# Side-chain swaps in a nanobody against a C2H2-type domain-containing protein

The target was a C2H2-type domain-containing protein from Eumetazoa, possibly a single domain of it.

Target sequence: MGRKKKKQMKPWCWYCNREFDDEKILIQHQKAKHFKCHICYKKLYTGPGLAIHCMQVHKEKIDKVPNSLPGRNNTEIEIYGMEGIPEEDVKAHEKNKSKKTSD

Starting nanobody, numbered sequentially along the chain: QVQLVESGGGLVQAGGSLTLSCVASGRPLSTFIMGWFRQAPGKEREFVAAIGRFLGITNYADSVKGRFTISRDDAKNTVYLQMNSLKPEETAVYYCAALVGLALWRTEDEYDYWGQGTQVTVSS

A model of the two together, with the target as the first chain:
């Protein structure tokens, strides 16, 4: 008896909506495009991590995650790859994906 | 070969507290997103809480927010559910579940491995 027919969603970035072939590539993208310090170029793991680093190391407050869509640039939400994405946004993304593939 | 064994269930008075444990074997706990689900008699199984593999990222059903806390100890291969201010309607069998890969954490069909469950009975 099979457990279920599980559809694997394609990894995607909450900050910019880009899709990737695997979560490792997604995590590398987030570190390079969203979580890189603009002063010392250190790559952090999350938005809060970047904000803490900038304040503690450079005394520089950042208000927005770099290279992010409006409404998706909050430095306080903790997202790492696909973990931490609000599930309504996951469902909305999957709905759009399903609509695109049915064309 | 992955096995999940829940424990810590029992009888508790309304307003009381209980801690559930779930021990994983066969694979390191660190490889899973871990969740708790519950099923009351005559009802569908429902999501309670989940915790991610990294950073302690959690997700709770609205009905338990602020009262229940999920945690994990990867060194002990154990996930916990601390339940406070319990209500009679929370009487159910509580299931530990493990999720491999990318999925919706609240959706039971996404979870790959399940425990046998532990009964929690909240008396009024």

All structures and binding changes described here came from computer prediction rather than laboratory measurement.

## L55D

The swap L55D, in the binder's CDR2, was strongly disfavored by the calculation. Leucine had packed against target E78 and Y80, but with aspartate no reliable pose emerged. A short, negatively charged side chain probably fitted poorly beside a glutamate and an aromatic ring. The starting design remained the current lead.

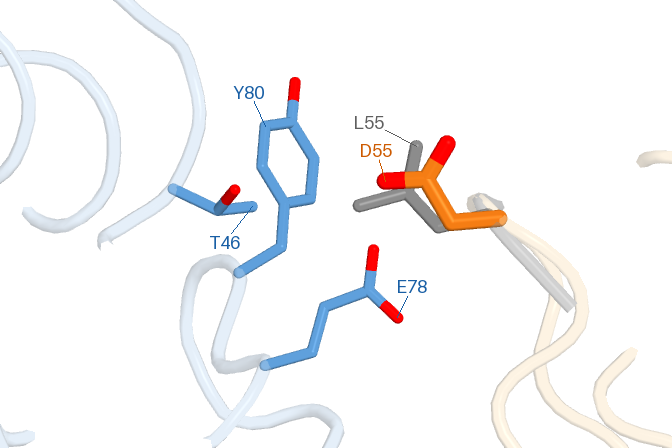
L55D laid onto the earlier pose, with the old side chain gray, the new one orange and target T46, E78 and Y80 blue. Throughout, dashed lines are the polar contacts of just the one model drawn; the text goes by what most predictions agree on, which may be fewer bonds.

## L102Y

L102Y, in CDR3, was expected to help, and this mutant became the current lead. Leucine had rested on target P11, E23 and M82. Tyrosine kept those contacts, added packing on target M9 and hydrogen-bonded to its backbone. Its longer reach may have let it cover more of this partly hydrophobic patch.

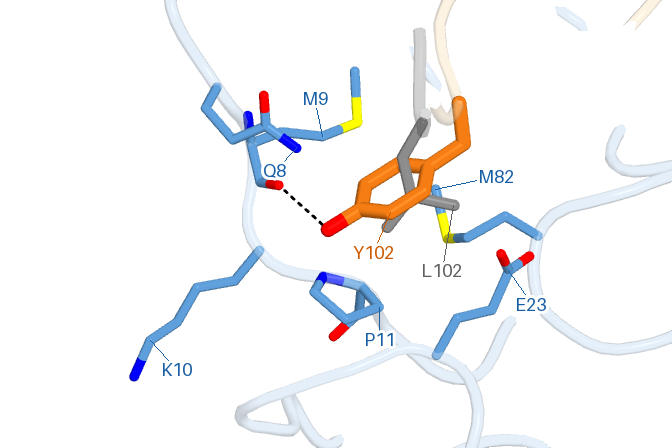
L102Y with target Q8, M9, K10, P11, E23 and M82.

## W105F

The calculation disfavored W105F in CDR3, and the swap was dropped. Tryptophan had packed on target E83 and made a backbone hydrogen bond to E87, whereas phenylalanine only grazed E87. Binder L55 picked up contacts with target E78 and E83, but R53 and F54 lost their respective salt bridge and packing with E83, and R106 its backbone bond to E87. The smaller ring apparently unsettled both loops.

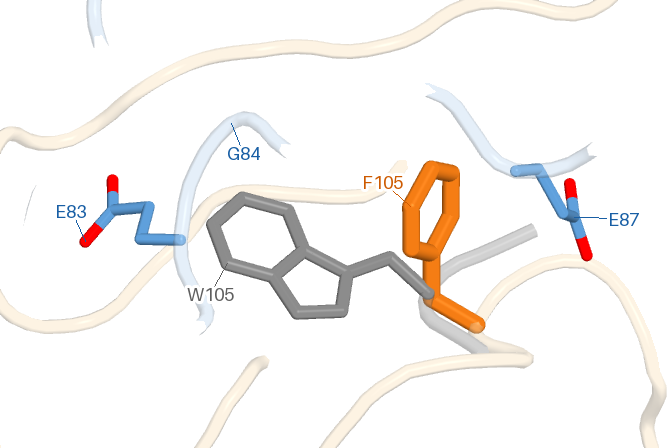
W105F with target E83, G84 and E87.

## Y102M

Y102M made essentially no difference to predicted binding, so tyrosine stayed. Methionine packed on target P11, E23 and M82 but gave up the contacts with M9, which suggested that the tyrosine hydrogen bond was dispensable. Since leucine had touched the same residues as methionine, the contacts did not explain why it had fared worse.

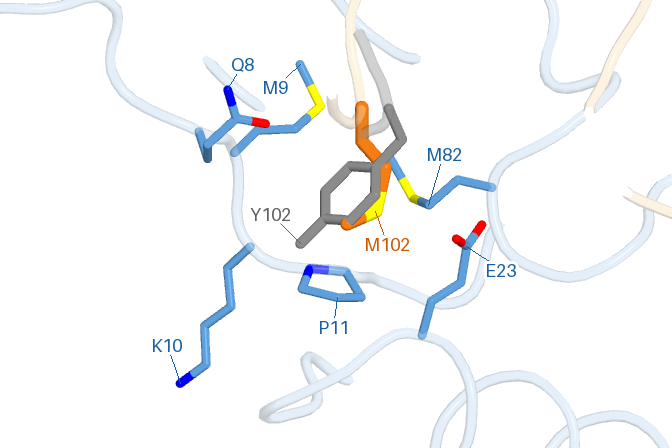
Y102M with target Q8, M9, K10, P11, E23 and M82.

## L104K

L104K, in CDR3, was expected to hurt and was not kept. Leucine had lain against target E87, V90 and K91, and lysine exchanged that packing for a salt bridge with E94. Binder R106 also gained a salt bridge, to target E87, but both W105 and R106 lost their backbone bonds to that residue. The new charge pairs seemingly could not repay the lost packing and backbone anchoring.

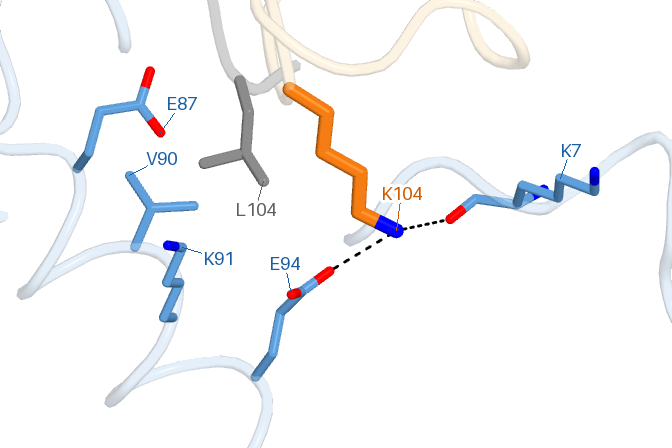
L104K with target K7, E87, V90, K91 and E94.

## T107P

The calculation strongly disfavored T107P in CDR3, and threonine stayed. Neither residue made steady contact with the target, yet the pose shifted. Binder R53 lost its salt bridge to target E83, I57 left E78 and Y102 left M9, while L55 gained contacts with E78 and E83. Proline restricts the backbone and lacks an amide hydrogen, so it may have acted by reshaping the loop.

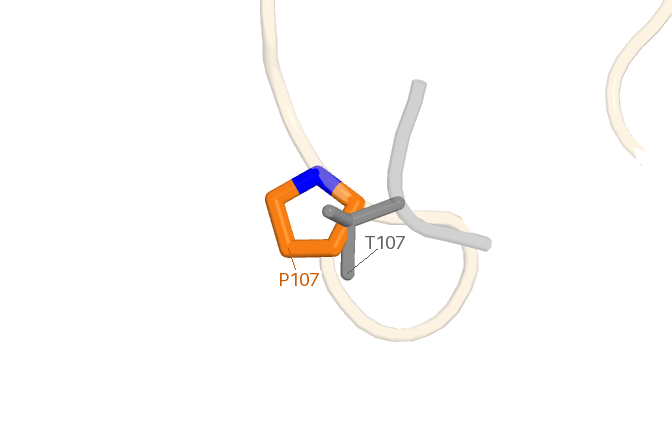
T107P, with the old binder laid onto the new pose and no target residue near enough to be drawn.

## L55Q

L55Q was favored by the calculation and joined Y102 in the current lead. Leucine, by then, had packed only on target Y80. Glutamine contacted both Y45 and Y80, and binder R53 gained packing on target E83. Being neutral and longer than aspartate, glutamine could plausibly reach the tyrosines without bringing a negative charge near target E78.

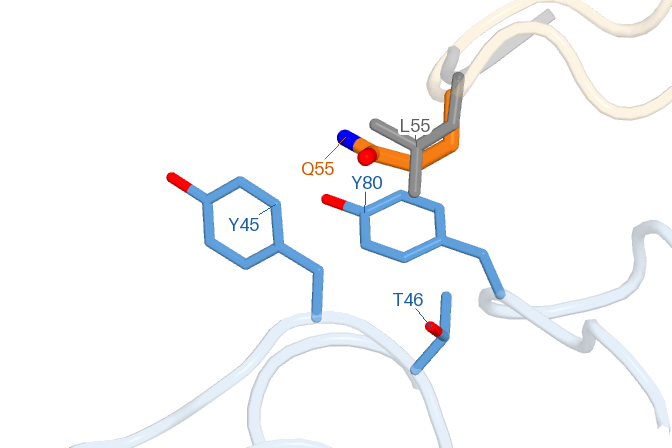
L55Q with target Y45, T46 and Y80.

## Y102L, W105F and E110R

Together, the CDR3 swaps Y102L, W105F and E110R were expected to help, and this mutant became the current lead, with Q55 retained. The restored leucine gave up tyrosine's contacts with target Q8 and M9 but held P11, E23 and M82. Phenylalanine packed on target E87 and V90, replacing tryptophan's packing on E83 and backbone bond to E87. At binder position 110, glutamate had only brushed target K6, whereas arginine formed a salt bridge with E94.

The neighbors rearranged too. Binder L104 moved from target E87, V90 and K91 to E83, A103 packed on M82, and T107 hydrogen-bonded to E87. No single swap could be credited, although the earlier results for leucine 102 and phenylalanine 105 suggested that the combination mattered.

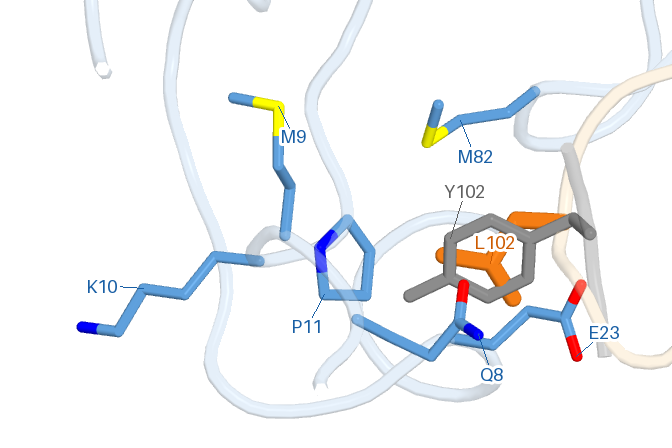
Y102L with target Q8, M9, K10, P11, E23 and M82.

## T107H

T107H was expected to hurt badly and was discarded. In the current lead, threonine hydrogen-bonded to target E87 and K91. Histidine kept only the bond to E87, and binder L104 lost its packing on target E83. The bulkier ring may have been unable to fit where a compact hydroxyl side chain had bridged these helix residues.

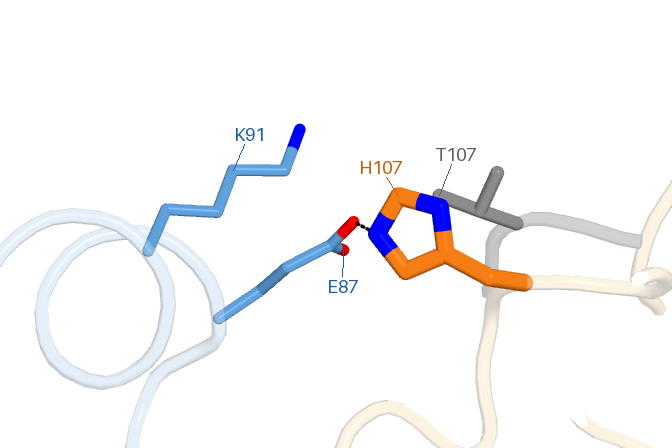
T107H with target E87 and K91.

## I33P, F105L and R110Y

The combination of I33P, F105L and R110Y was heavily disfavored by the calculation, and none was carried forward. Binder residue 33, in CDR1, only skimmed target E83 before and after. Phenylalanine had packed on target E87 and V90 and arginine had paired with E94, but neither replacement made steady contact. Binder A103 and L104 also lost packing on target M82 and E83, respectively, and T107 lost its bond to K91. The missing charge, the missing ring or the rigid proline could each have contributed.

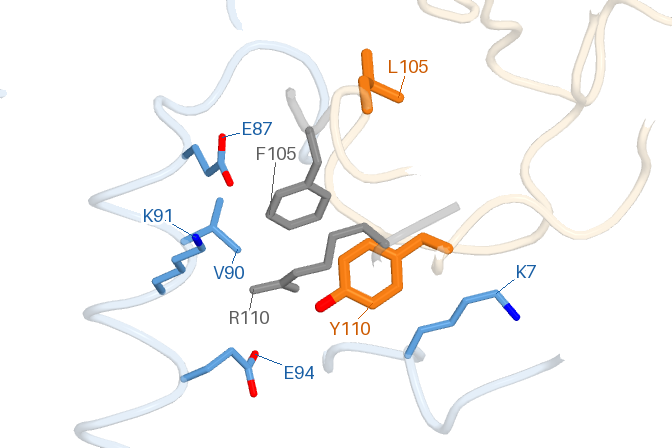
R110Y and F105L with target K7, E87, V90, K91 and E94.

## F105S

With F105S, predicted binding stayed about level, and the current lead kept phenylalanine. Serine gave up the packing on target E87 and V90 and hydrogen-bonded to E87 instead. In this arrangement of CDR3, a small polar contact apparently served as well as an aromatic ring.

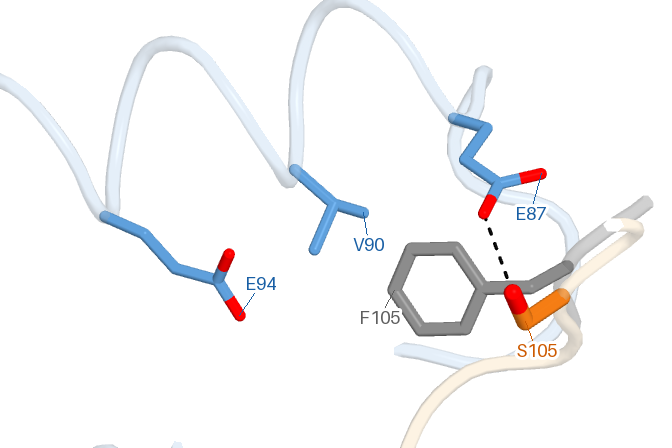
F105S with target E87, V90 and E94.

## G101S

G101S, in CDR3, was strongly disfavored by the calculation and was set aside. Glycine had made only glancing contact with target Q8, yet the serine mutant could not be placed with confidence. So slight a contact did not explain the result. The loop may have needed a backbone shape, or a tight clearance, that only glycine allowed.

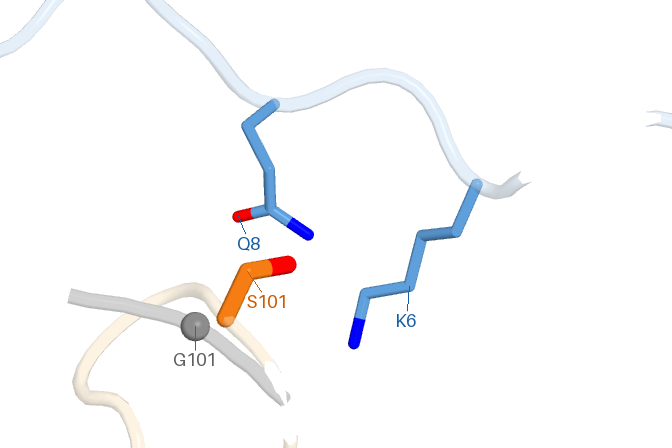
G101S laid onto the earlier pose, with target K6 and Q8.

## F105Q

F105Q was expected to hurt, so phenylalanine again stayed. In place of the ring's packing on target E87 and V90, glutamine scarcely reached V90. Binder R106 traded its backbone bond to target E87 for packing and a salt bridge, and T107 lost its bond to K91. Given serine's result, the likely trouble was that glutamine supplied neither the packing nor a substitute hydrogen bond.

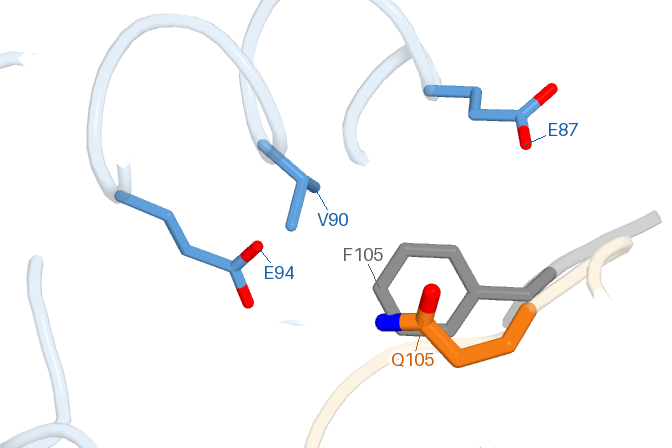
F105Q with target E87, V90 and E94.

## D112Y

The calculation disfavored D112Y in CDR3, and aspartate was retained. It had formed a salt bridge with target K6, whereas tyrosine packed on R3. Binder V100 also lost its backbone bond to target K6. The negative charge probably helped hold this lysine-rich end of the target against the loop.

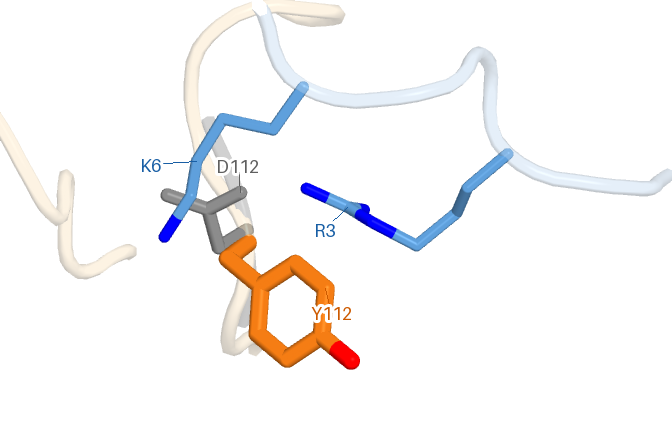
D112Y with target R3 and K6.

## I57L, A103G and L104P

I57L, A103G and L104P together were expected to hurt severely, and all were dropped. In CDR2, I57 had packed on target E78, Y80 and E83. In CDR3, A103 had touched target M82 and V90, and L104 had rested on E83. The mutant had no dependable pose. Placing flexible glycine beside rigid proline may have distorted CDR3, but the swaps' effects could not be separated.

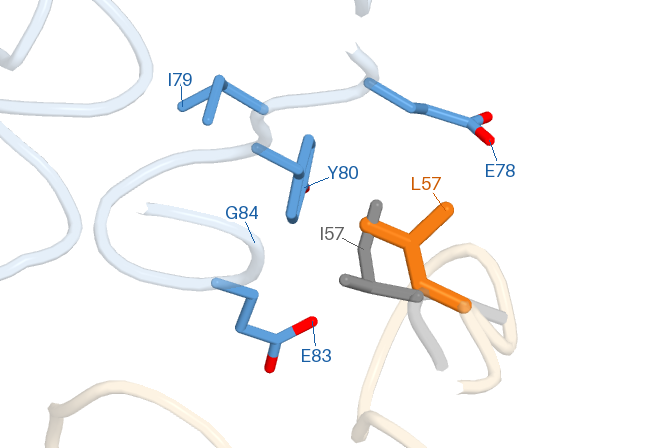
I57L with target E78, I79, Y80, E83 and G84.

## R53E

R53E, in CDR2, was sharply disfavored by the calculation, leaving the current lead unchanged. Arginine had formed salt bridges with target E23 and E83, while also packing on E83 and making a backbone bond to it. With glutamate, no convincing pose remained. Reversing the charge most likely turned attraction to these acids into repulsion.

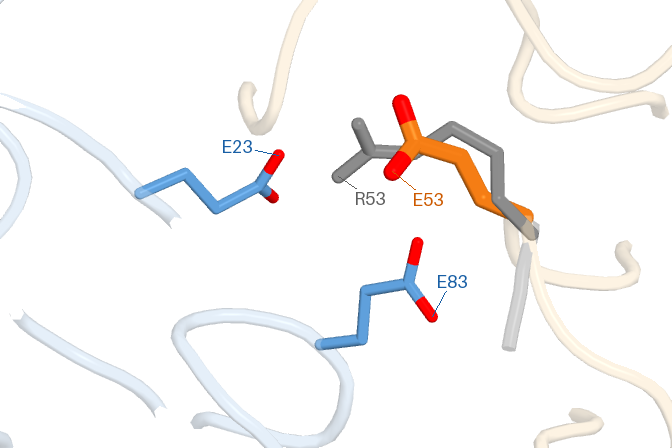
R53E laid onto the earlier pose, with target E23 and E83.

## G52P

G52P, in CDR2, was expected to hurt greatly and was rejected. Glycine had hardly touched target E83, but the proline mutant's placement was left uncertain. Proline may have bent the backbone that positioned the neighboring binder residues R53 and F54.

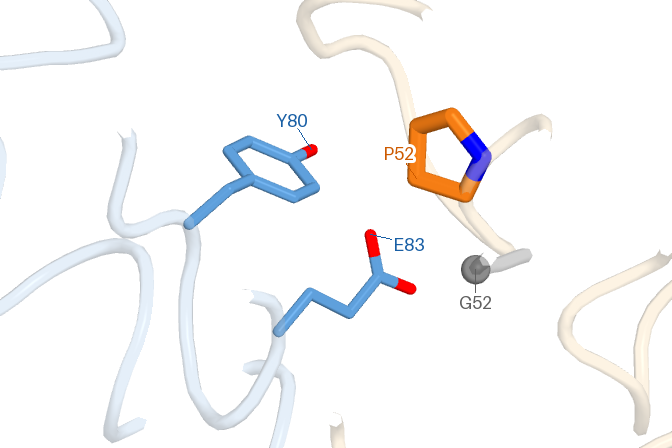
G52P with target Y80 and E83.

## The final design and what the target preferred

The best design overall was the mutant made with Y102L, W105F and E110R. Because position 102 had returned to leucine, it differed from the start only by L55Q, W105F and E110R. The calculation favored it greatly over the start and modelled its interface with confidence.

Final nanobody: QVQLVESGGGLVQAGGSLTLSCVASGRPLSTFIMGWFRQAPGKEREFVAAIGRFQGITNYADSVKGRFTISRDDAKNTVYLQMNSLKPEETAVYYCAALVGLALFRTEDRYDYWGQGTQVTVSS

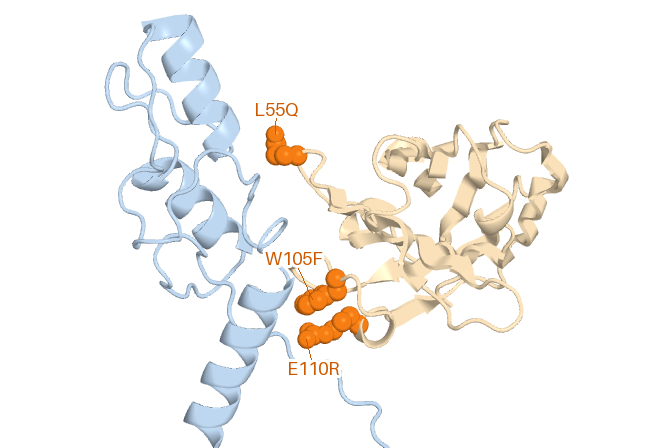
The final complex, with the target pale blue, the binder pale orange and side chains that differ from the start as orange spheres.

The predictions favored matching the target's charges: binder R53 against target E23 and E83, D112 against K6, and R110 against E94, though R110 was never tested alone. In CDR2, they favored neutral glutamine at 55 against target Y45 and Y80, flanked by F54 and I57 packing around Y80.

In CDR3, the modelled interface relied on a sizeable, largely nonpolar residue at 102 over target P11, E23 and M82, with A103 and L104 packing nearby. Position 105 accepted phenylalanine or serine against target E87 in the final setting, and compact T107 bridged E87 and K91. Backbone bonds tied binder V100 to target K6 and Q8, and R106 to E87.

The calculations argued against acids at binder positions 53 and 55, lysine at 104, glutamine at 105, histidine at 107 and tyrosine in place of the acid at 112. They also favored keeping G52 and G101 and avoiding proline at 107, all positions where a swap was costly even though the original residue had made little or no contact.